Q: What surface does this minibinder cover on its target, the PTS lactose transporter subunit IIB from Bacillota?

The target is: MKILVVCGHGLGSSFMVEMNAQEALRQLNAPSDIEVEHSDIMTASPEMADLFICGRDLAENAERLGDVLVLDNILDKAELQQKLAEKLQQLNMI

The starting binder is: NNGISEEELAEELKELFKEFELGLAYLAEKAREAKSEGDRKFIRKMARKFIREFLEELRRKLQ

The predicted pose of the binder on its target:
């Protein structure tokens, strides 16, 4: 499974969300073979990942990507962990 | 870069360095919170990745 963080704000913001996603996966005891990367919205395409993570500001632009997890605050670690837990449970991965 | 003014390049570099500083500050915060060797190993892995990505972006802007 591959997760792609999509952020339009730059390298640093995408990196922070990627780190938070990796920590959330660790806290949830998710499969260790889940890959997390980041890309900008303009270069992202549906085949690049199984799950996309973005902020509310990009949610409309990200609809074309398929399965999108939307964060109201991209730096809120608790929100990210909760929504990621819900998604992984739906997919029977945790 | 072709077709980009000197002023535009300067602004792009300023933004890139601001984003790099943001990521470094976040890495420093994570390092202060680290409680295990697993945490520290993860932080080092992510730091190497971030530095690589920064250098790639810098290279692209200076072409």

A: Two binder helices cover a hydrophobic patch formed by the target's Leu11, Phe15, Met16 and Met19, bordered by a loop and by charged side chains. All structures and outcomes here are computed, not measured.

Q: Binder Lys30 rests on target Met19, near Lys77. How does K30Q fare against the start?

A: It fares better in the predictions and becomes the working design. Gln30 keeps the Met19 contact and hydrogen-bonds to target Lys77, probably replacing repulsion with attraction.

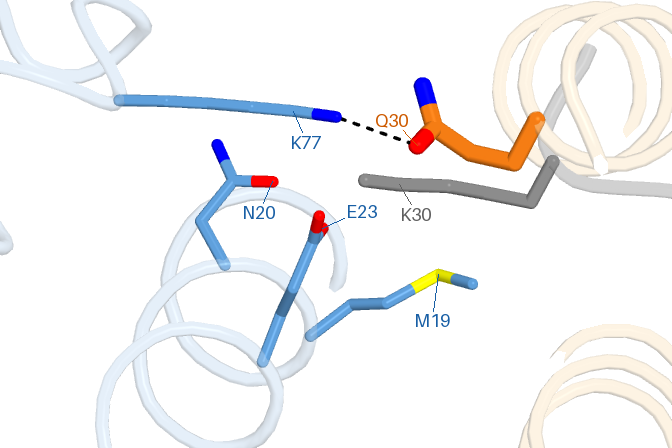
K30Q, with the old side chain gray, the new one orange, and target Met19 and Lys77 blue. Only one of the repeated predictions is pictured each time, with dashes for its possible hydrogen bonds; the description keeps to bonds found in a majority of the models.

Q: Binder Glu19 lies against target Gly10, Leu11 and Gly12, hydrogen-bonding to the backbone of Gly12 and Ser13. Is binding preserved with E19Y?

A: No, predicted binding falls sharply. No reliable placement emerges; a bulky ring presumably cannot reproduce those backbone bonds.

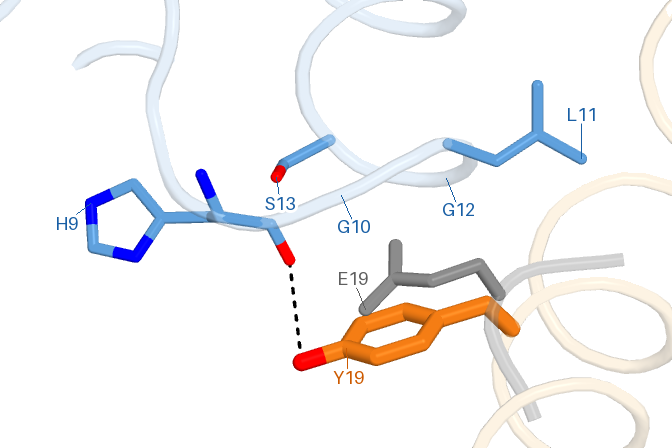
E19Y beside target His9 through Ser13.

Q: Binder Met46 touches target Phe15, Glu18 and Met19, while binder Glu53 meets target His38, near Glu18 and Glu37. Is M46F+E53Q an upgrade?

A: No, a large predicted downgrade. The binder's position becomes uncertain. Phenylalanine may crowd the patch, but neither change is isolated.

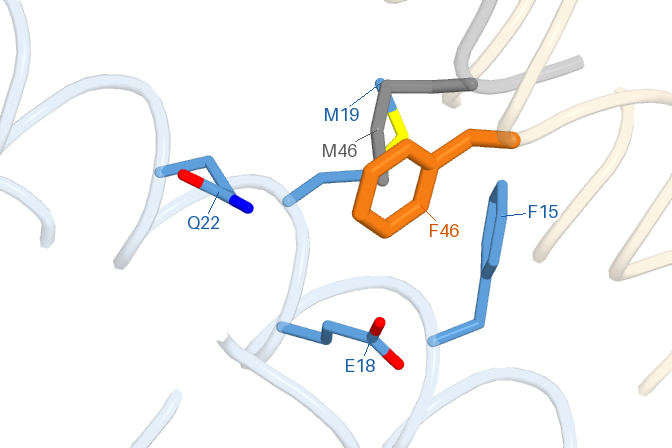
M46F with target Phe15, Glu18, Met19 and Gln22.

Q: Binder Leu22 touches target Met16, and binder Tyr26 covers target Met16 and Met19 while hydrogen-bonding to Asn20. How does L22D+Y26L fare?

A: Far worse than the working design, with no convincing modelled complex. Burying a charge and removing the ring could both contribute.

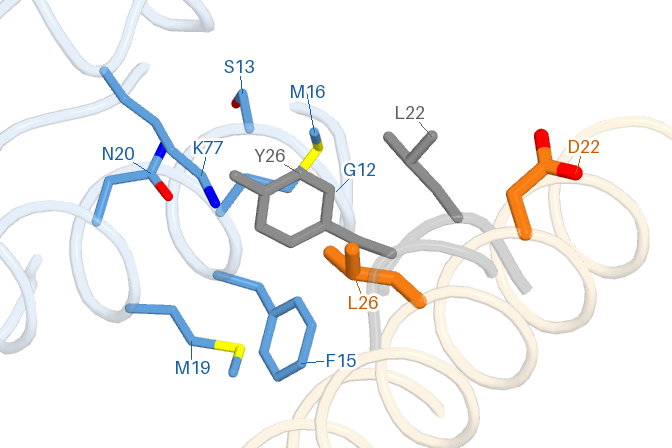
L22D+Y26L with target Met16, Met19 and Asn20.

Q: Y26A+F42S replaces that same tyrosine and binder Phe42, which leans on target Met19, Gln22 and Arg26. Does binding hold?

A: No, it is expected to drop steeply. The binder has no clear placement, plausibly because small side chains leave target Met19 uncovered, though their separate effects are unknown.

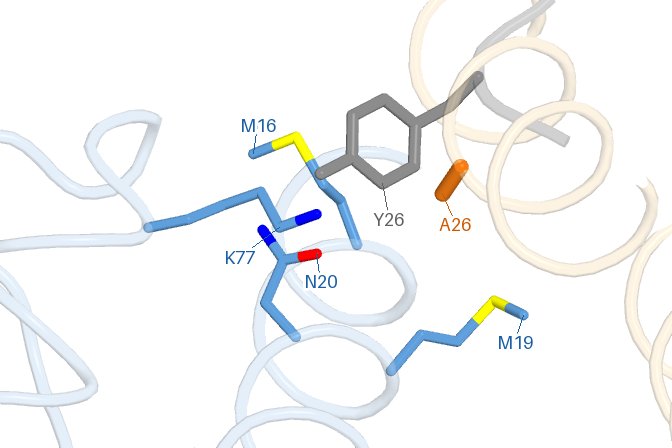
Y26A with target Met16, Met19 and Asn20.

Q: Is Y26K an upgrade on the tyrosine's contacts with target Met16, Met19 and Asn20?

A: No, a predicted downgrade. Binder Lys26 still reaches these residues but sits near target Lys77, which loses its bond to binder Gln30. Repulsion and the missing ring are likely causes.

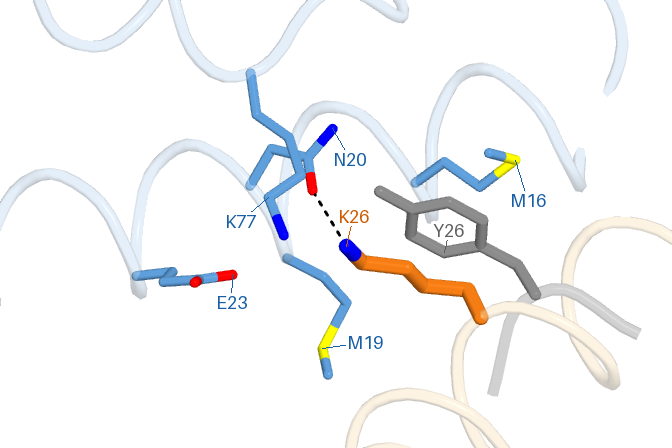
Y26K with target Met16, Met19, Asn20 and Lys77.

Q: How does Y26I+Q30S fare, replacing both that tyrosine and the glutamine touching target Met19 and Lys77?

A: Much worse, by prediction. Binder Ile26 retains only target Met16, and binder Ser30 just grazes target Met19. Both seem too short for the former contacts, and their hydrogen bonds disappear.

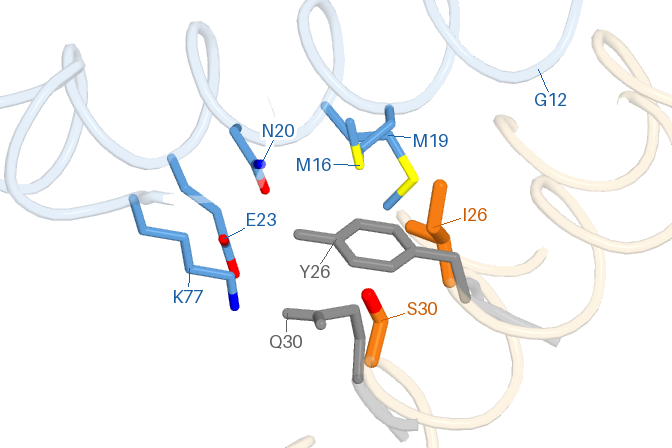
Y26I+Q30S with target Met16, Met19, Asn20 and Lys77.

Q: Binder Glu19 bonds to the target backbone, and binder Lys49 forms salt bridges with target Glu18 and Glu37. Is binding preserved with E19F+K49R?

A: No, modelled binding is greatly reduced, without a dependable arrangement. The resemblance to E19Y makes the ring a suspect, but arginine may contribute.

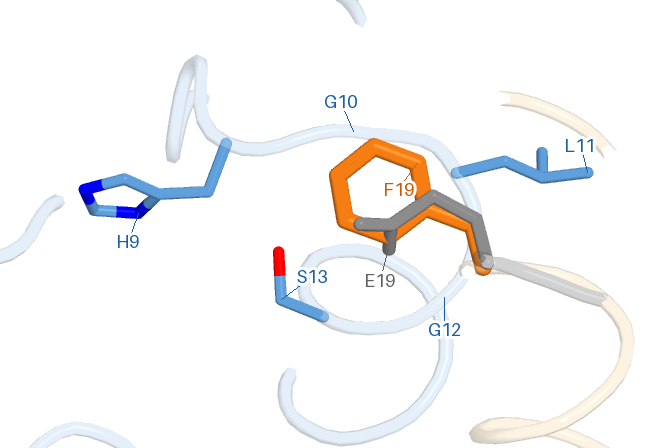
E19F, laid onto the earlier design's pose, beside target His9 through Ser13.

Q: Binder Glu29 makes no consistent target contact. Is E29M an upgrade?

A: More of a sidegrade in the predictions, and it is not kept. Methionine also finds no lasting partner, which probably explains the tie.

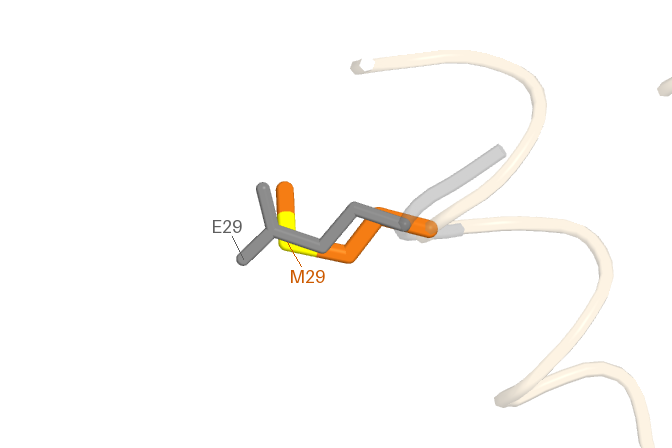
E29M, with no target residue close enough to draw.

Q: Binder Gly38 only brushes target Arg26. How does G38P fare?

A: It is predicted to fare worse. Proline makes no regular contact, and binder Lys49 and Phe54 lose touch with target Val36 and Leu11, respectively. Its rigid backbone may shift the second helix.

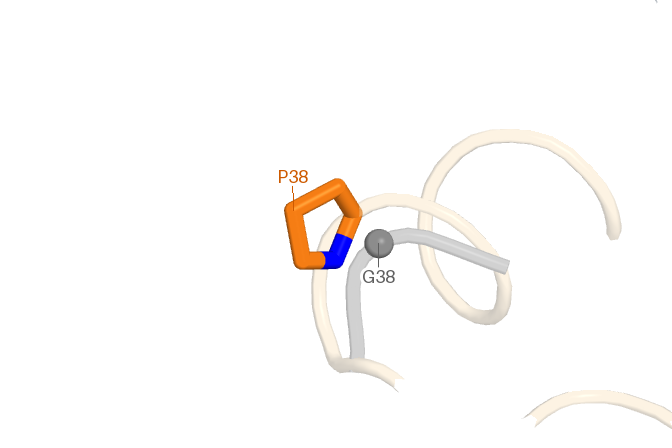
G38P, with no target residue within drawing range.

Q: Does binding survive Y26R, replacing the ring against target Met16, Met19 and Asn20?

A: Predicted binding is reduced. Arginine keeps those partners and adds a salt bridge to target Glu23, but approaches target Lys77, whose bond to binder Gln30 disappears. As with lysine, positive charge seems a poor substitute for the ring.

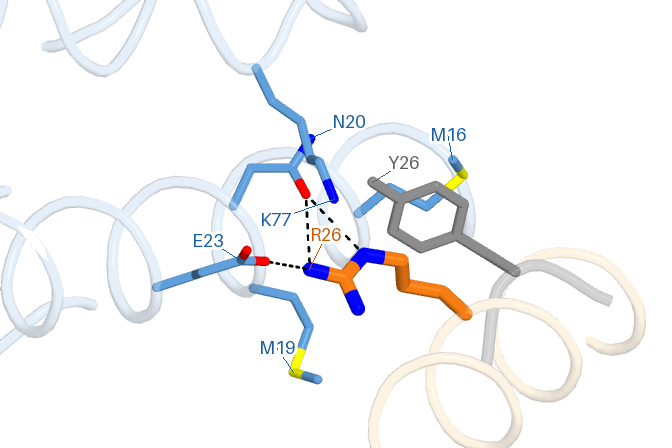
Y26R with target Asn20, Glu23 and Lys77.

Q: Binder Leu27 nestles against target Phe15 and Met19. Is L27T an upgrade?

A: No, a computed downgrade. Threonine scarcely reaches Phe15, and is probably too small and polar for this patch.

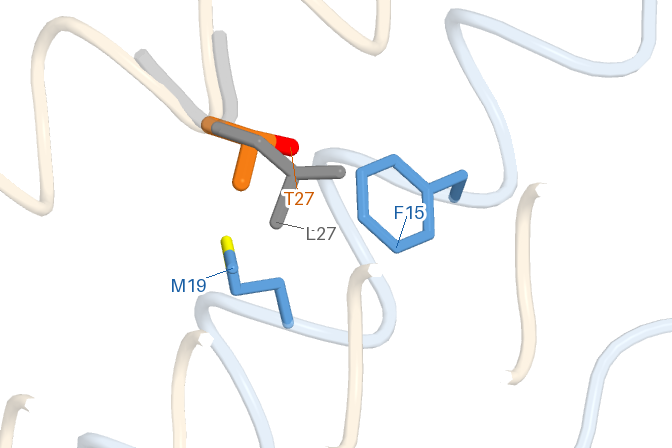
L27T with target Phe15 and Met19.

Q: Binder Glu53 touches target His38, near the acidic Glu18 and Glu37. How does E53D fare?

A: Better in the predictions, so it joins K30Q in the working design. Asp53 keeps His38, and binder Lys49 now nestles against target Glu18. The shorter side chain may ease crowding or repulsion, although Glu18 remains close.

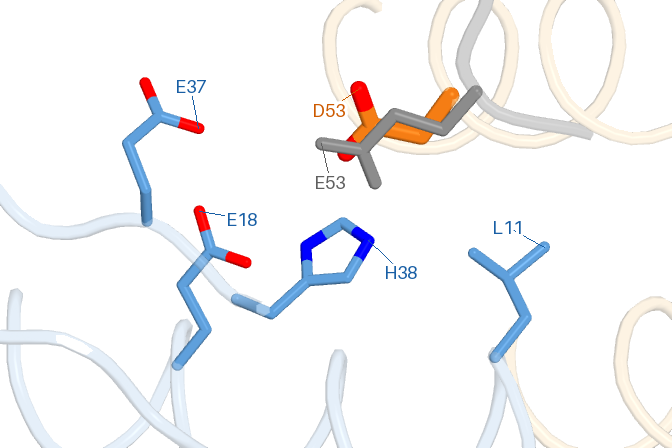
E53D with target Glu18, Glu37 and His38.

Q: E19D shortens the side chain bonded to the backbone of target Gly12 and Ser13. Is binding preserved?

A: No, it is expected to weaken. Aspartate bonds to the backbone of target Leu11 instead, and binder Leu22 loses target Met16. Reach appears to matter, since the charge is unchanged.

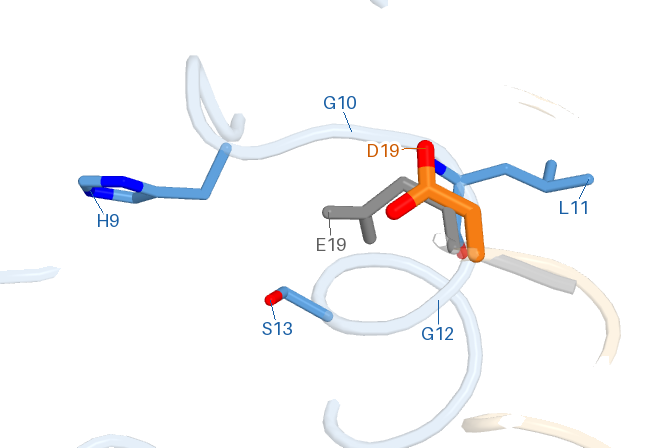
E19D beside target His9 through Ser13.

Q: Is Y26I alone an upgrade on the tyrosine spanning target Met16, Met19 and Asn20?

A: No, a severe predicted downgrade. Isoleucine touches target Phe15 and Met16 but misses Met19 and Asn20, and binder Leu22, Leu27 and Gln30 all lose contacts. Hydrophobicity alone apparently cannot replace tyrosine's shape and hydroxyl.

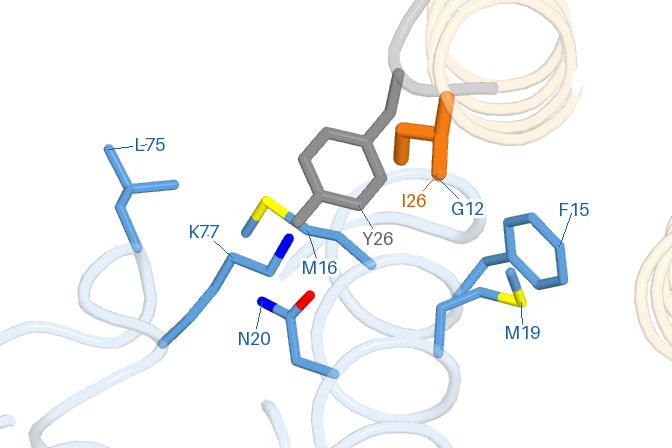
Y26I with target Phe15, Met16, Met19 and Asn20.

Q: Binder Asp53 sits against target His38, near Glu18. How does D53R fare?

A: Far worse, by prediction. Arginine forms a salt bridge with Glu18 and a hydrogen bond to His38, so its own contacts do not explain this. Binder Lys49 no longer fits against Glu18, which may signal crowding.

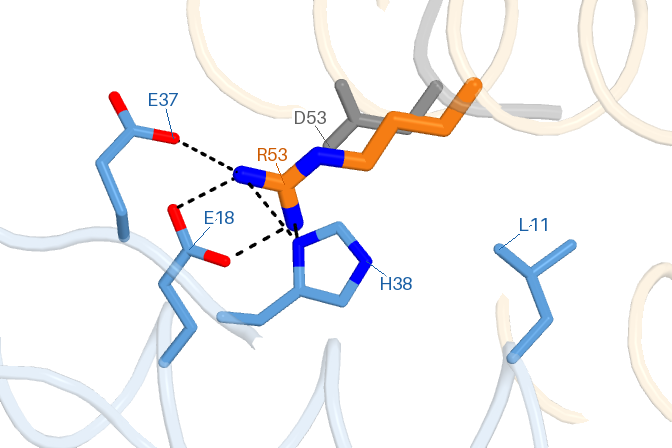
D53R with target Glu18, Glu37 and His38.

Q: Binder Glu6 has no stable target partner, while binder Glu19 bonds to the backbone of target Gly12 and Ser13. Is binding preserved with E6P+E19Q?

A: Preserved and improved in the predictions, and both changes enter the working design. Gln19 keeps those bonds and adds one to the backbone of target His9, while binder Pro6 stays out of the interface. An amide can donate as well as accept hydrogen bonds, a plausible explanation, but neither change is tested alone.

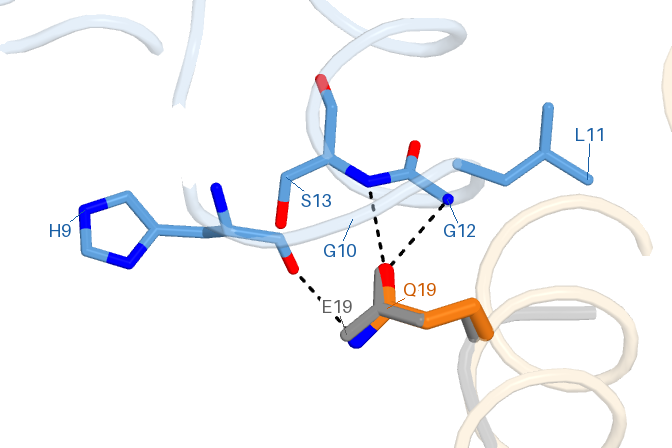
E19Q beside target His9 through Ser13.

Q: Binder Glu57 just skims target Leu11. Is E57M an upgrade?

A: No, a predicted downgrade. Methionine settles against Leu11, so the contacts leave the decline unexplained.

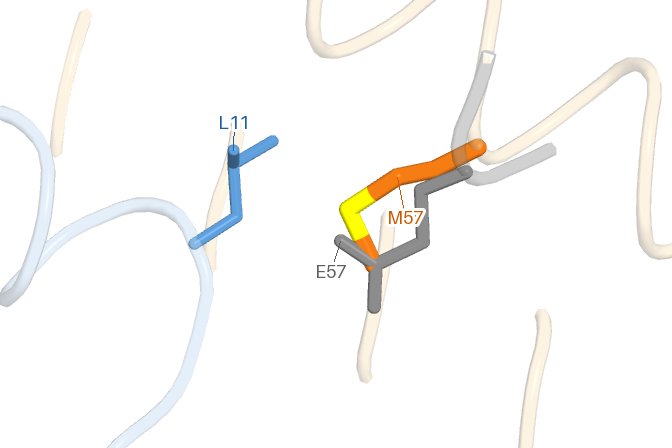
E57M with target Leu11.

Q: Which design comes out best overall?

A: The one carrying E6P+E19Q+K30Q+E53D, predicted to be far better than the start, with a confidently modelled interface.

Its sequence is: NNGISPEELAEELKELFKQFELGLAYLAEQAREAKSEGDRKFIRKMARKFIRDFLEELRRKLQ

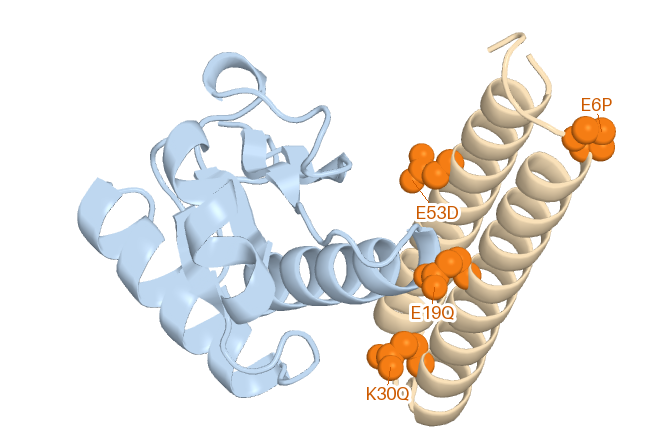
The final complex, with the target pale blue, the binder pale orange and the side chains changed from the start as orange spheres.

Q: What does this target want from a binder?

A: On the binder's first helix, the predictions favor a polar side chain at position 19 long enough to reach the backbone of target Gly12 and Ser13, as glutamine is. They also favor tyrosine at 26, spanning the target's methionines and bonding to its Asn20, leucine at 27, and neutral glutamine at 30 beside target Lys77.

Binder Leu22, Phe42, Met46, Phe50 and Phe54 complete the modelled hydrophobic cover, and binder Asp39 and Lys49 supply salt bridges, though none is changed alone. At binder position 53, short aspartate is preferred.

The predictions argue against rings or a shorter side chain at binder position 19, aliphatic or positive replacements at 26, threonine at 27, proline at 38, arginine at 53 and methionine at 57.